User: The target is the cation transport regulator ChaB from Cyanophyceae, possibly a single domain of it: MDEQGKDKLPSEVTDKLMDGADQIFMAAFKNGQGDGLSREAALQVAWNSIKQGFVRHDDGSWHRKTSPDDRVLGSGVGGSAS
The starting design is this antibody Fv: VH: QVQLVQSGAEVKKPGASVKVSCKVSGYTIDFLGVHWVRQAPGKGLEWMGGFNNSLGLKIYAQKFQGRVTMTEDTSTDTAYMELSSLRSEDTAVYYCATSVYLDLTAADFDPWGQGTLVTVSS VL: QSVVTQPPSVSAAPGQKVTISCSGSSSNIGSDSVSWYQQLPGTAPKLLIYDDDDRESGIPDRFSGSKSGTSATLGITGLQTGDEADYYCGTRDSSTKSAVFGGGTKLTVL

The two are predicted to dock like this:
């Protein structure tokens, strides 16, 4: 039950989820699964949790909202994975 | 629920390129990891690469570096995989698939597209 | 050849039990989660097991997964003719930062 190794995110992901966003994402995802949500629904809940307190910068990284302007402007939409 | 629908089968000559599409419905592609996996006739599954637009991450398998380009159009929720300089060994079914983890390389793909047969013959 | 290996085939009679192994290294199975897929003839792969031992929604409990060290195992009990398929394990390889699949195992139900 307590297999900490399978809960780790690789560094290339944690480098994009700043200010504790990686921990919040994983906690929300696991709580959703513990509540019986499908993996798809748990993913949606986890992202909704991130969007409440974090903004996406142009390079795809997510940072904690620090001001009303940060919450309104948003960022990270210019980086294409294509 | 998320669903993936791919473009139809293609027949190509060696040296050409192919671009396969993968239309996502049920959620925005902007917050999904999208991966491409191929399977040659009678062979196993081979991961080609993936991207996660929500994190601005894209990784190609070493074997395909320089020949593969993976893109997406978030306005149409469509992912694309383009493979250039085709050879007969590239004949395969090409699948798109999504991942629930943020890790682009976690092998927990669900759901999968129906597959697109690409045949390379002279 | 895949860096993660599976037996090429296994067989058992209806109602019996079978296991399918998946052997890797410390850079993949030993340090990362393992998933299992069923591929019925002519269809896309279907996720059965993720995170080593968690069943995907809708997968019956006669499918089970486990991991020990650098090896993983898919167990199937109460075999049915509809279980005849190819089975793949999948994992992450940290040294190449890539997803990797085992070579696949053909299950025949005799």
């Amino acid at each position: 039950m307590d297999e900490q190794g399978k809960d780790k995110l690789p560094s290339e992901v944690t480098d994009k989820l700043m200010d504790g966003a990686d921990q919040i994402f994983m906690a929300a995802f696991k709580n959703g699964q513990g509540d019986g949500l499908s993996r798809e629904a748990a993913l949606q809940v986890a992202w909704n949790s991130i969007k409440q307190g974090f903004v996406r910068h142009d390079d795809g990284s997510w940072h904690r909202k620090t001001s009303p302007d940060d919450r309104v402007l948003g960022s990270g939409v210019g980086g294409s994975a294509s | 629920q998320v669903q993936l629908v791919q473009s139809g089968a293609e027949v190509k000559k060696p040296g050409a390129s192919v671009k396969v599409s993968c239309k996502v419905s049920g959620y925005t592609i902007d917050f999904l990891g999208v991966h491409w996996v191929r399977q040659a006739p009678g062979k196993g599954l081979e991961w080609m690469g993936g991207f996660n637009n929500s994190l601005g991450l894209k990784i190609y398998a070493q074997k395909f570096q320089g020949r593969v380009t993976m893109t997406e159009d978030t306005s149409t929720d469509t992912a694309y995989m383009e493979l250039s300089s085709l050879r007969s060994e590239d004949t395969a079914v090409y699948y798109c698939a999504t991942s629930v983890y943020l890790d682009l390389t976690a092998a927990d793909f669900d759901p999968w597209g129906q597959g697109t047969l690409v045949t390379v013959s002279s | 050849q895949s860096v993660v290996t599976q037996p090429p085939s296994v067989s058992a009679a209806p109602g019996q039990k079978v296991t399918i192994s998946c052997s890797g290294s410390s850079s993949n199975i030993g340090s990362d989660s393992v998933s299992w897929y069923q591929q019925l003839p002519g269809t896309a792969p279907k996720l059965l097991i993720y995170d080593d031992d968690d069943r995907e929604s809708g997968i019956p409990d006669r499918f089970s997964g486990s991991k020990s060290g650098t090896s993983a195992t898919l167990g199937i009990t109460g075999l049915q003719t509809g279980d005849e398929a190819d089975y793949y394990c999948g994992t992450r390889d940290s040294s190449t930062k890539s997803a990797v699949f085992g070579g696949g195992t053909k299950l025949t139900v005799l």
How does it sit?

Model: All structures and binding effects here are computational predictions, not measurements. Numbering runs sequentially along each chain; H: and L: mark the antibody's heavy and light chains, and target residues have no prefix.

The heavy-chain loops cover a largely hydrophobic helical surface. H:Leu102 lies against Val13, Leu17, Phe25 and Trp47, with H:Phe31, H:Leu55 and H:Leu57 filling in nearby. Around them, H:Asp108 and L:Glu56 pair with Arg39, H:Asp30 with Arg56, and L:Arg92 with Glu12. Each variant is compared with the parent, the best design so far.

User: What does L:Tyr50→Phe + L:Asp51→Tyr do?

Model: L:Tyr50 hydrogen-bonds to Gln33 and rests against Arg39, while L:Asp51 grazes Lys6. The variant underperforms in silico and has no reliable placement. Losing the hydroxyl or adding a bulky ring could each be responsible.

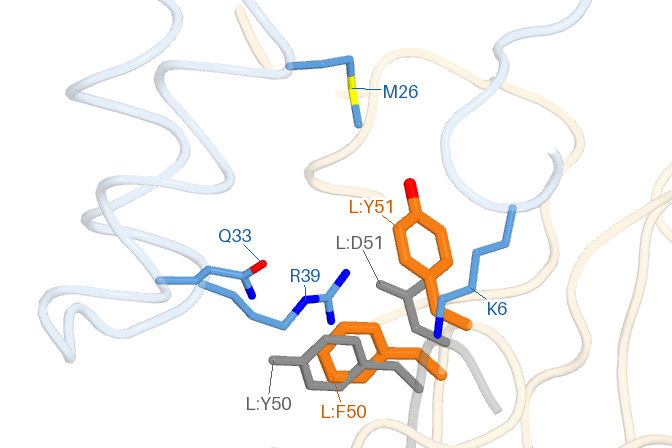
L:Tyr50→Phe + L:Asp51→Tyr near Lys6, Gln33 and Arg39, with old side chains gray, new ones orange and target residues blue. These views use one predicted model apiece and draw its polar contacts as dashes; the discussion ignores those that don't recur across predictions.

User: And H:Asp103→Leu + H:Asp108→Glu + L:Lys97→Trp?

Model: H:Asp103 touches Pro10, H:Asp108 holds Arg39 by a salt bridge and a backbone hydrogen bond, and L:Lys97 brushes Glu12. This is expected to be a far weaker binder, with its position unresolved. A longer acid may misalign the Arg39 pairing, but no substitution is isolated.

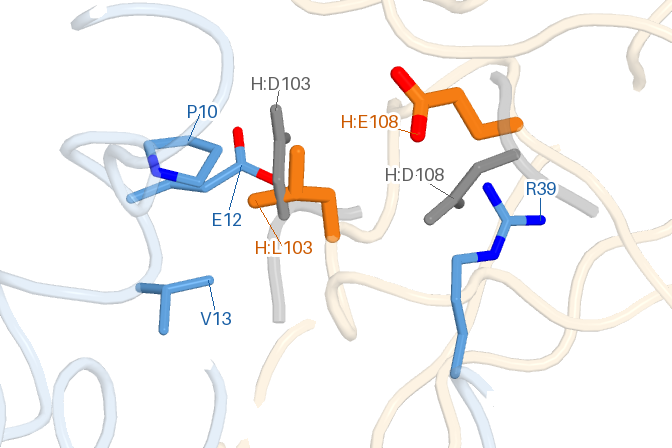
H:Asp103→Leu + H:Asp108→Glu beside Pro10, Glu12 and Arg39.

User: What about L:Arg92→Leu?

Model: The arginine leans on Pro10 and pairs with Glu12. Replacing it is predicted to diminish binding sharply, and no dependable complex emerges. Leucine probably suits this polar edge poorly, being shorter and uncharged.

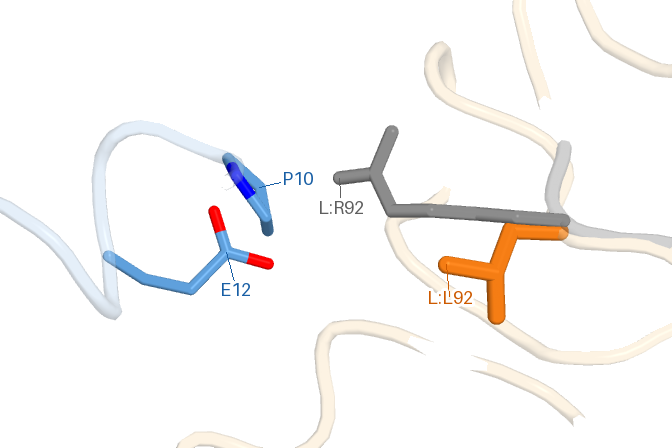
L:Arg92→Leu overlaid on the parent's pose, with Pro10 and Glu12.

User: Suppose the variant is H:Asp103→Glu + L:Arg92→Leu.

Model: Both original residues touch Pro10, and the arginine also reaches Glu12. The pair underperforms badly in silico, again without a trustworthy pose. L:Arg92→Leu does that alone, so this says little about the glutamate.

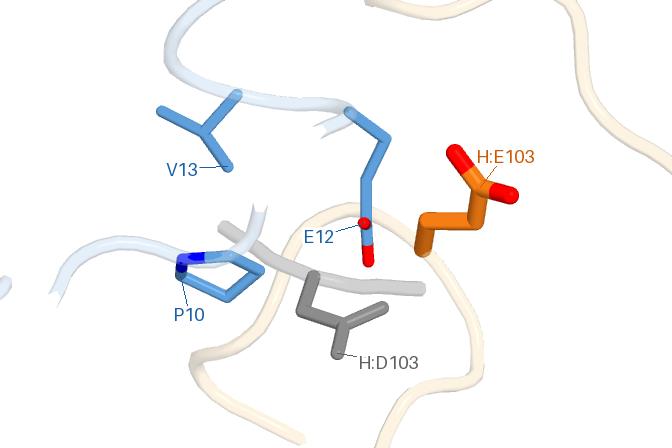
H:Asp103→Glu beside Pro10, Glu12 and Val13.

User: How does H:Phe51→Leu + L:Glu56→Lys fare?

Model: H:Phe51 has no consistent target contact, while L:Glu56 forms a salt bridge with Arg39. A much weaker binder is expected, and its placement is uncertain. Lysine would turn attraction to Arg39 into repulsion, though the heavy-chain substitution may contribute.

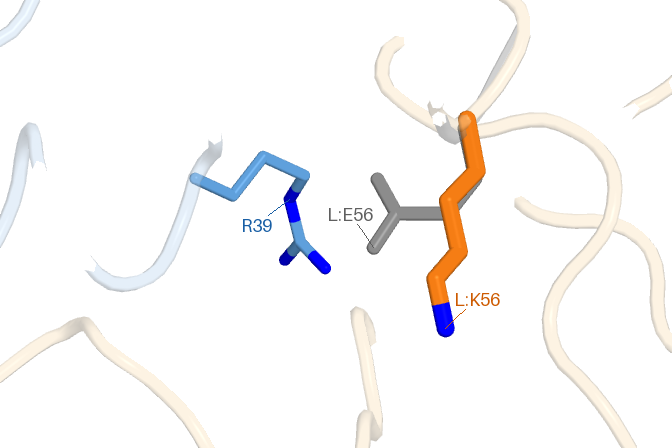
L:Glu56→Lys overlaid on the parent's pose, with Arg39.

User: What happens with H:Phe51→Trp + H:Leu55→Pro + H:Leu57→Ser?

Model: H:Phe51 is off the interface, but both leucines cover Val13 and Lys16, and H:Leu55 also meets Leu17. The combination is predicted to diminish binding greatly, leaving no clear binding mode. It plausibly strips hydrophobic cover and distorts CDR-H2, though the effects cannot be separated.

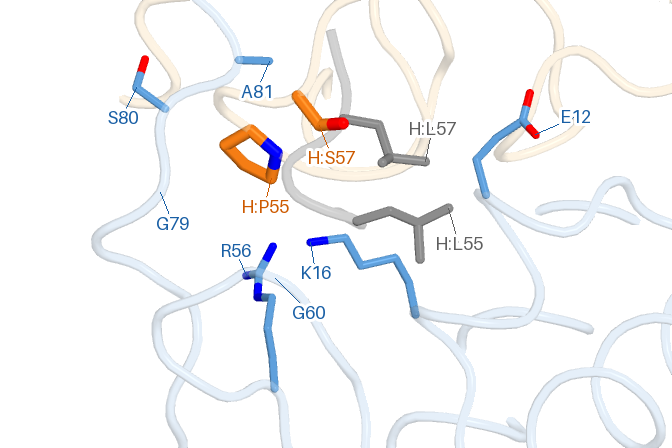
H:Leu55→Pro + H:Leu57→Ser overlaid on the parent's pose, near Glu12 and Lys16.

User: And H:Ser54→Tyr?

Model: The serine sits against Trp47 and makes a backbone hydrogen bond with Trp62. In silico, tyrosine underperforms by a wide margin and cannot be placed reliably. There is probably too little room for its ring.

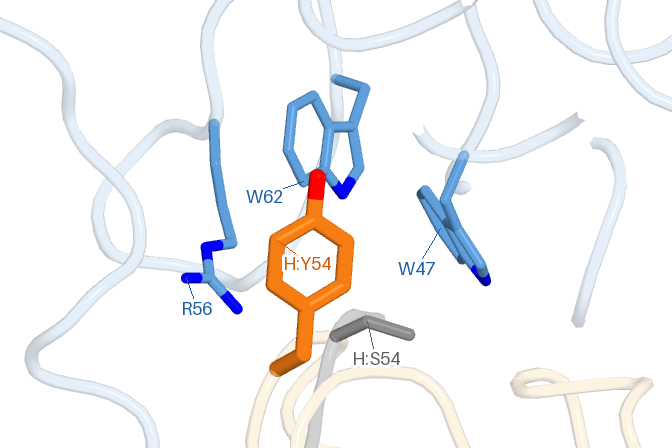
H:Ser54→Tyr overlaid on the parent's pose, with Trp47, Arg56 and Trp62.

User: What does H:Asp110→Gln do?

Model: This aspartate only skims Arg39. The variant is expected to be a stronger binder and becomes the parent. Glutamine also just skims Arg39, while the pose shifts and L:Arg92 loses its salt bridge to Glu12, so that bridge appears dispensable. The contacts do not explain the gain.

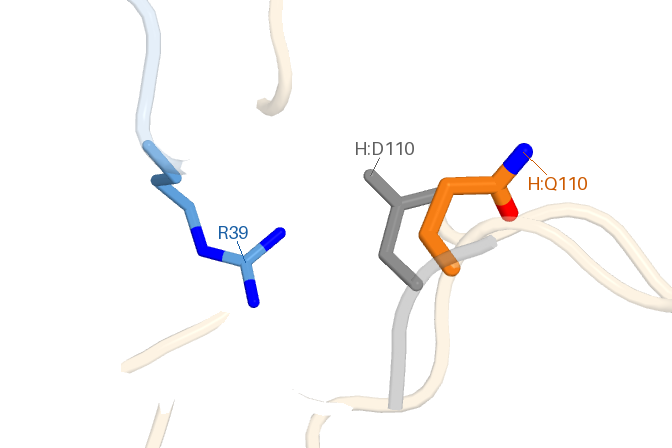
H:Asp110→Gln near Arg39.

User: How about H:Ser54→Ala + H:Gly56→Asp + L:Asp54→Lys?

Model: H:Ser54 meets Trp47 and Trp62, H:Gly56 lightly touches Lys16 and Gly60, and L:Asp54 has no regular partner. Together the substitutions are predicted to boost binding, and all carry forward. Alanine keeps the serine's contacts and adds a backbone hydrogen bond with Arg56, while H:Asp56 makes one with Lys16. L:Lys54 stays off the interface, and H:Asp30 loses its bridge to Arg56. A snugger CDR-H2 may be the reason, but the credit is shared.

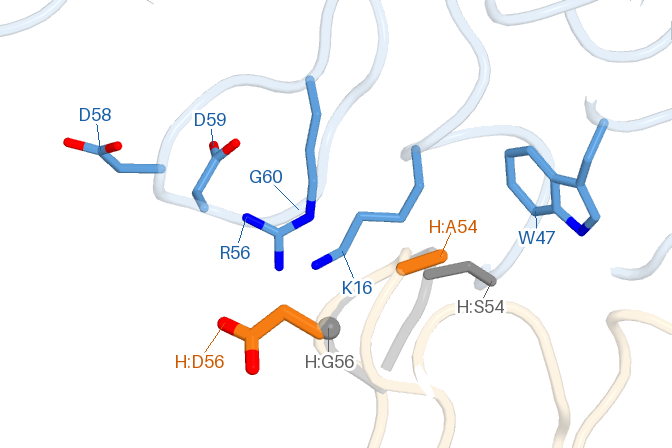
H:Ser54→Ala + H:Gly56→Asp among Lys16, Trp47 and Arg56.

User: What about H:Leu102→Phe + L:Asp53→Ser + L:Ser57→Ala?

Model: H:Leu102 now nestles among Leu9, Val13, Phe25 and Trp47; L:Asp53 grazes Gln4, and L:Ser57 grazes Ser38. This variant underperforms in silico. Phenylalanine retains only Phe25, L:Ser53 brushes Asp2, and L:Ala57 has no steady partner. Gains elsewhere, including a hydrogen bond from L:Asp51 to the Lys6 backbone, do not compensate. The rigid ring may fit poorly, although the light-chain substitutions could matter too.

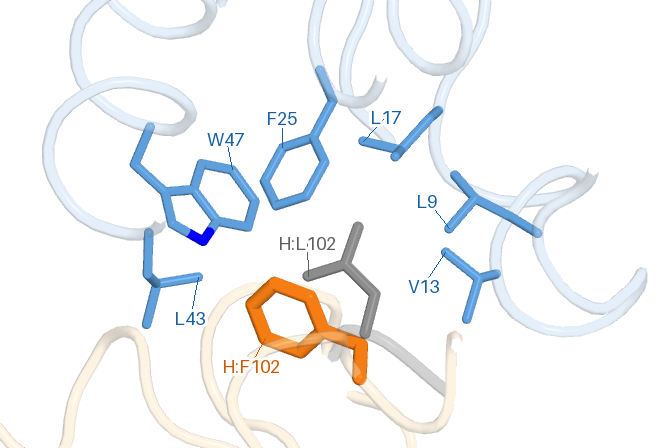
H:Leu102→Phe among Leu9, Val13, Phe25 and Trp47.

User: And H:Leu102→Thr alone?

Model: It replaces the same leucine in that hydrophobic pocket. The result is expected to be a weaker binder. Threonine also keeps only Phe25, and neither H:Leu55 reaching Val13 nor H:Asp103 easing away from Glu12 makes up for it. With both larger and smaller residues losing contacts, leucine's shape seems to matter.

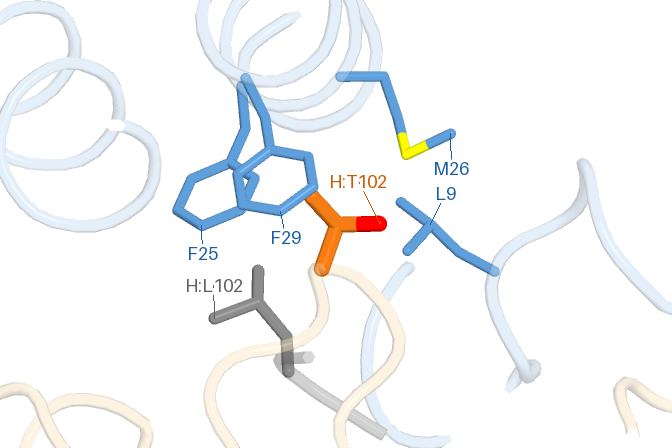
H:Leu102→Thr with the parent overlaid on the new pose, near Leu9, Phe25 and Phe29.

User: What does H:Asp103→Glu do by itself?

Model: The aspartate touches Pro10 and lies near the like-charged Glu12. Predicted binding is about unchanged, so the parent stays. Glutamate keeps Pro10 and avoids the close approach to Glu12, suggesting that this repulsion costs little.

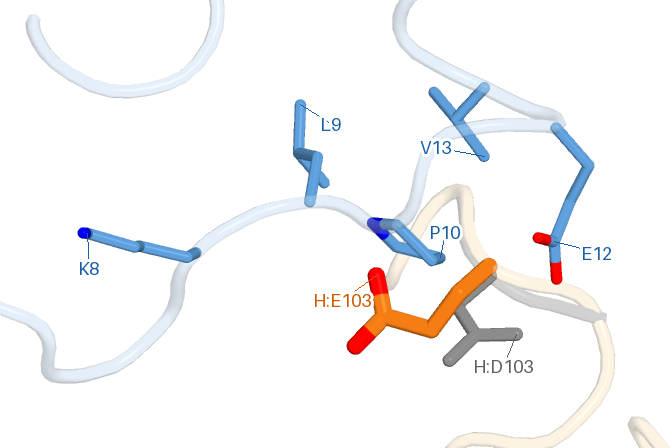
H:Asp103→Glu next to Pro10 and Glu12.

User: What about H:Ala54→Pro + L:Tyr50→His?

Model: H:Ala54 rests on Trp47 and has backbone hydrogen bonds with Arg56 and Trp62; L:Tyr50 engages Gln33 and Arg39. The pair is predicted to diminish binding severely, with no credible pose. Proline lacks a backbone NH and constrains the loop, while histidine is shorter than tyrosine, so either could be responsible.

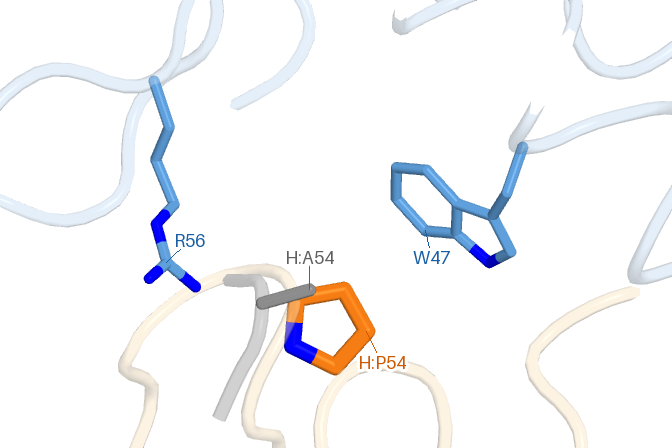
H:Ala54→Pro beside Trp47 and Arg56.

User: And H:Leu55→Asp + H:Asp56→Glu + L:Gly30→Leu?

Model: H:Leu55 contacts Leu17, both heavy-chain residues make backbone hydrogen bonds with Lys16, and L:Gly30 has no stable contact. The variant falls far behind, underperforming in silico without settling into a reliable position. A charge against Leu17 is a plausible cause, though it is not isolated.

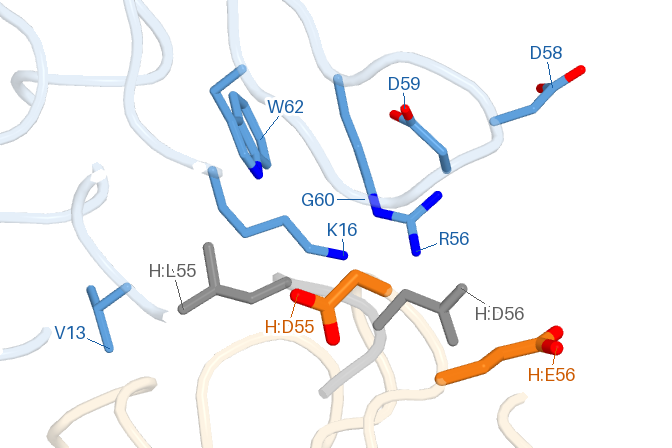
H:Leu55→Asp + H:Asp56→Glu overlaid on the parent's pose, near Val13, Lys16 and Trp62.

User: How does L:Ser33→Thr compare?

Model: The serine lies against Lys6. The variant performs about as well as the parent in silico and is not kept. Threonine touches Gly5 instead, apparently an even trade.

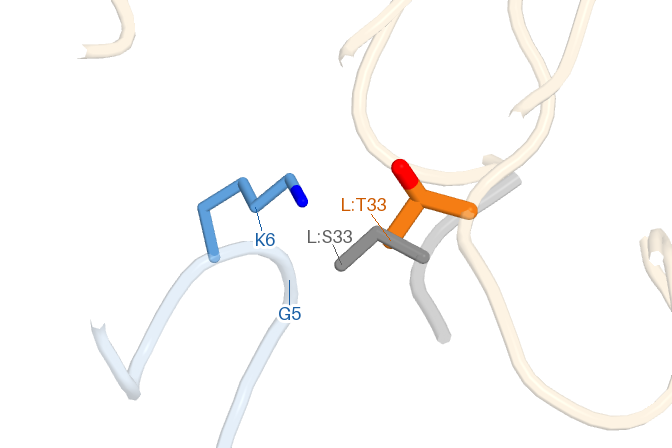
L:Ser33→Thr beside Gly5 and Lys6.

User: What happens with H:Asp56→Arg?

Model: The aspartate has a backbone hydrogen bond with Lys16. Arginine is predicted to boost binding, giving a new parent. It lies along the target's Arg56, Asp59 and Gly60 and hydrogen-bonds to the Asp58 backbone. H:Asp30 regains its bridge to Arg56 and H:Leu55 reaches Val13, while H:Ala54 loses its bond with Arg56. Reaching this acidic loop may outweigh placing two arginines close together.

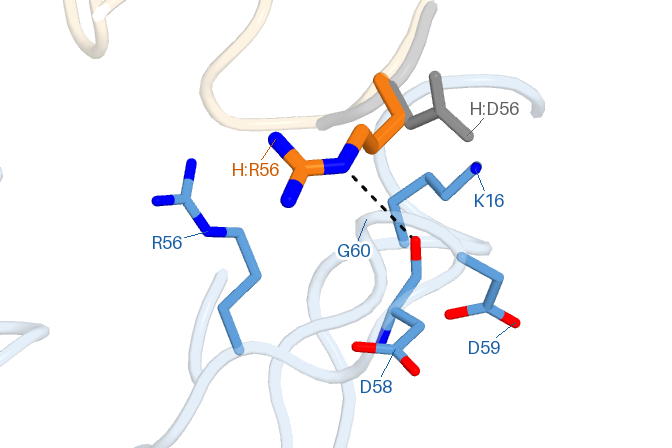
H:Asp56→Arg near Lys16, Arg56, Asp58 and Asp59.

User: And H:Leu55→Lys?

Model: This leucine covers Val13, Lys16 and Leu17, with a backbone hydrogen bond to Lys16. Lysine is expected to make a far weaker binder, whose pose is undetermined. As with the proline and aspartate variants, the likely problem is losing a well-fitted hydrophobic side chain; Lys16 may also repel the new charge.

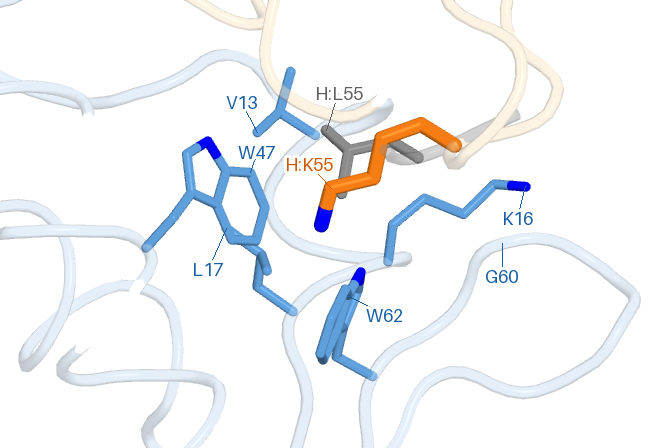
H:Leu55→Lys overlaid on the parent's pose, with Val13, Lys16 and Leu17.

User: What about H:Asp30→Glu + H:Arg56→Asp?

Model: H:Asp30 pairs with the target's Arg56, and H:Arg56 lies along the Asp58 loop. This variant outperforms the parent in silico and replaces it. H:Glu30 keeps the salt bridge, H:Asp56 makes only glancing contacts, and H:Asn53 and H:Ala54 gain hydrogen bonds with Arg56. The variant differs from the earlier H:Asp56 parent only by H:Glu30, which points to the glutamate; its longer reach may hold Arg56 in a better position.

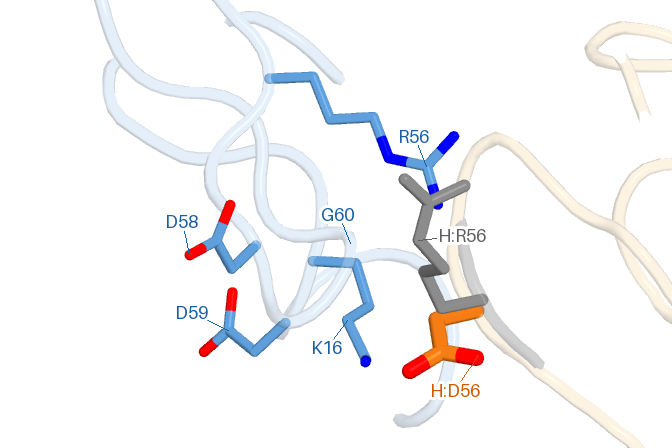
H:Arg56→Asp near Lys16, Arg56, Asp58 and Asp59.

User: Which design is best overall, and what does this target want?

Model: The best is that last variant: VH: QVQLVQSGAEVKKPGASVKVSCKVSGYTIEFLGVHWVRQAPGKGLEWMGGFNNALDLKIYAQKFQGRVTMTEDTSTDTAYMELSSLRSEDTAVYYCATSVYLDLTAADFQPWGQGTLVTVSS VL: QSVVTQPPSVSAAPGQKVTISCSGSSSNIGSDSVSWYQQLPGTAPKLLIYDDDKRESGIPDRFSGSKSGTSATLGITGLQTGDEADYYCGTRDSSTKSAVFGGGTKLTVL

It carries H:Asp30→Glu + H:Ser54→Ala + H:Gly56→Asp + H:Asp110→Gln + L:Asp54→Lys. It is expected to be a much stronger binder than the start, and its interface is predicted with confidence.

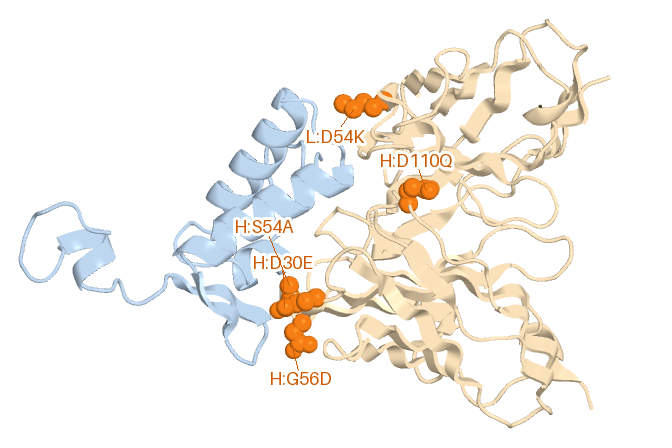
The whole final complex, with the target pale blue, the binder pale orange and side chains that differ from the start as orange spheres.

The predictions favor leucines at H:55 and H:102 over the surface formed by Val13, Leu17, Phe25 and Trp47, supported by H:Leu57 and H:Phe31. H:54 needs a small residue that allows backbone hydrogen bonds with Arg56 and Trp62. The target's arginines suit acidic partners: H:Glu30 for Arg56, and H:Asp108 and L:Glu56 for Arg39, with L:Tyr50 alongside. H:56 accepts either charge, H:103 either acid, and L:33 serine or threonine.

The clearest things to avoid are bulk at H:54, lysine at H:55, threonine at H:102 and leucine at L:92. Prolines in CDR-H2, phenylalanine at H:102 and a positive charge facing Arg39 also look unfavorable, though that evidence comes only from combined substitutions.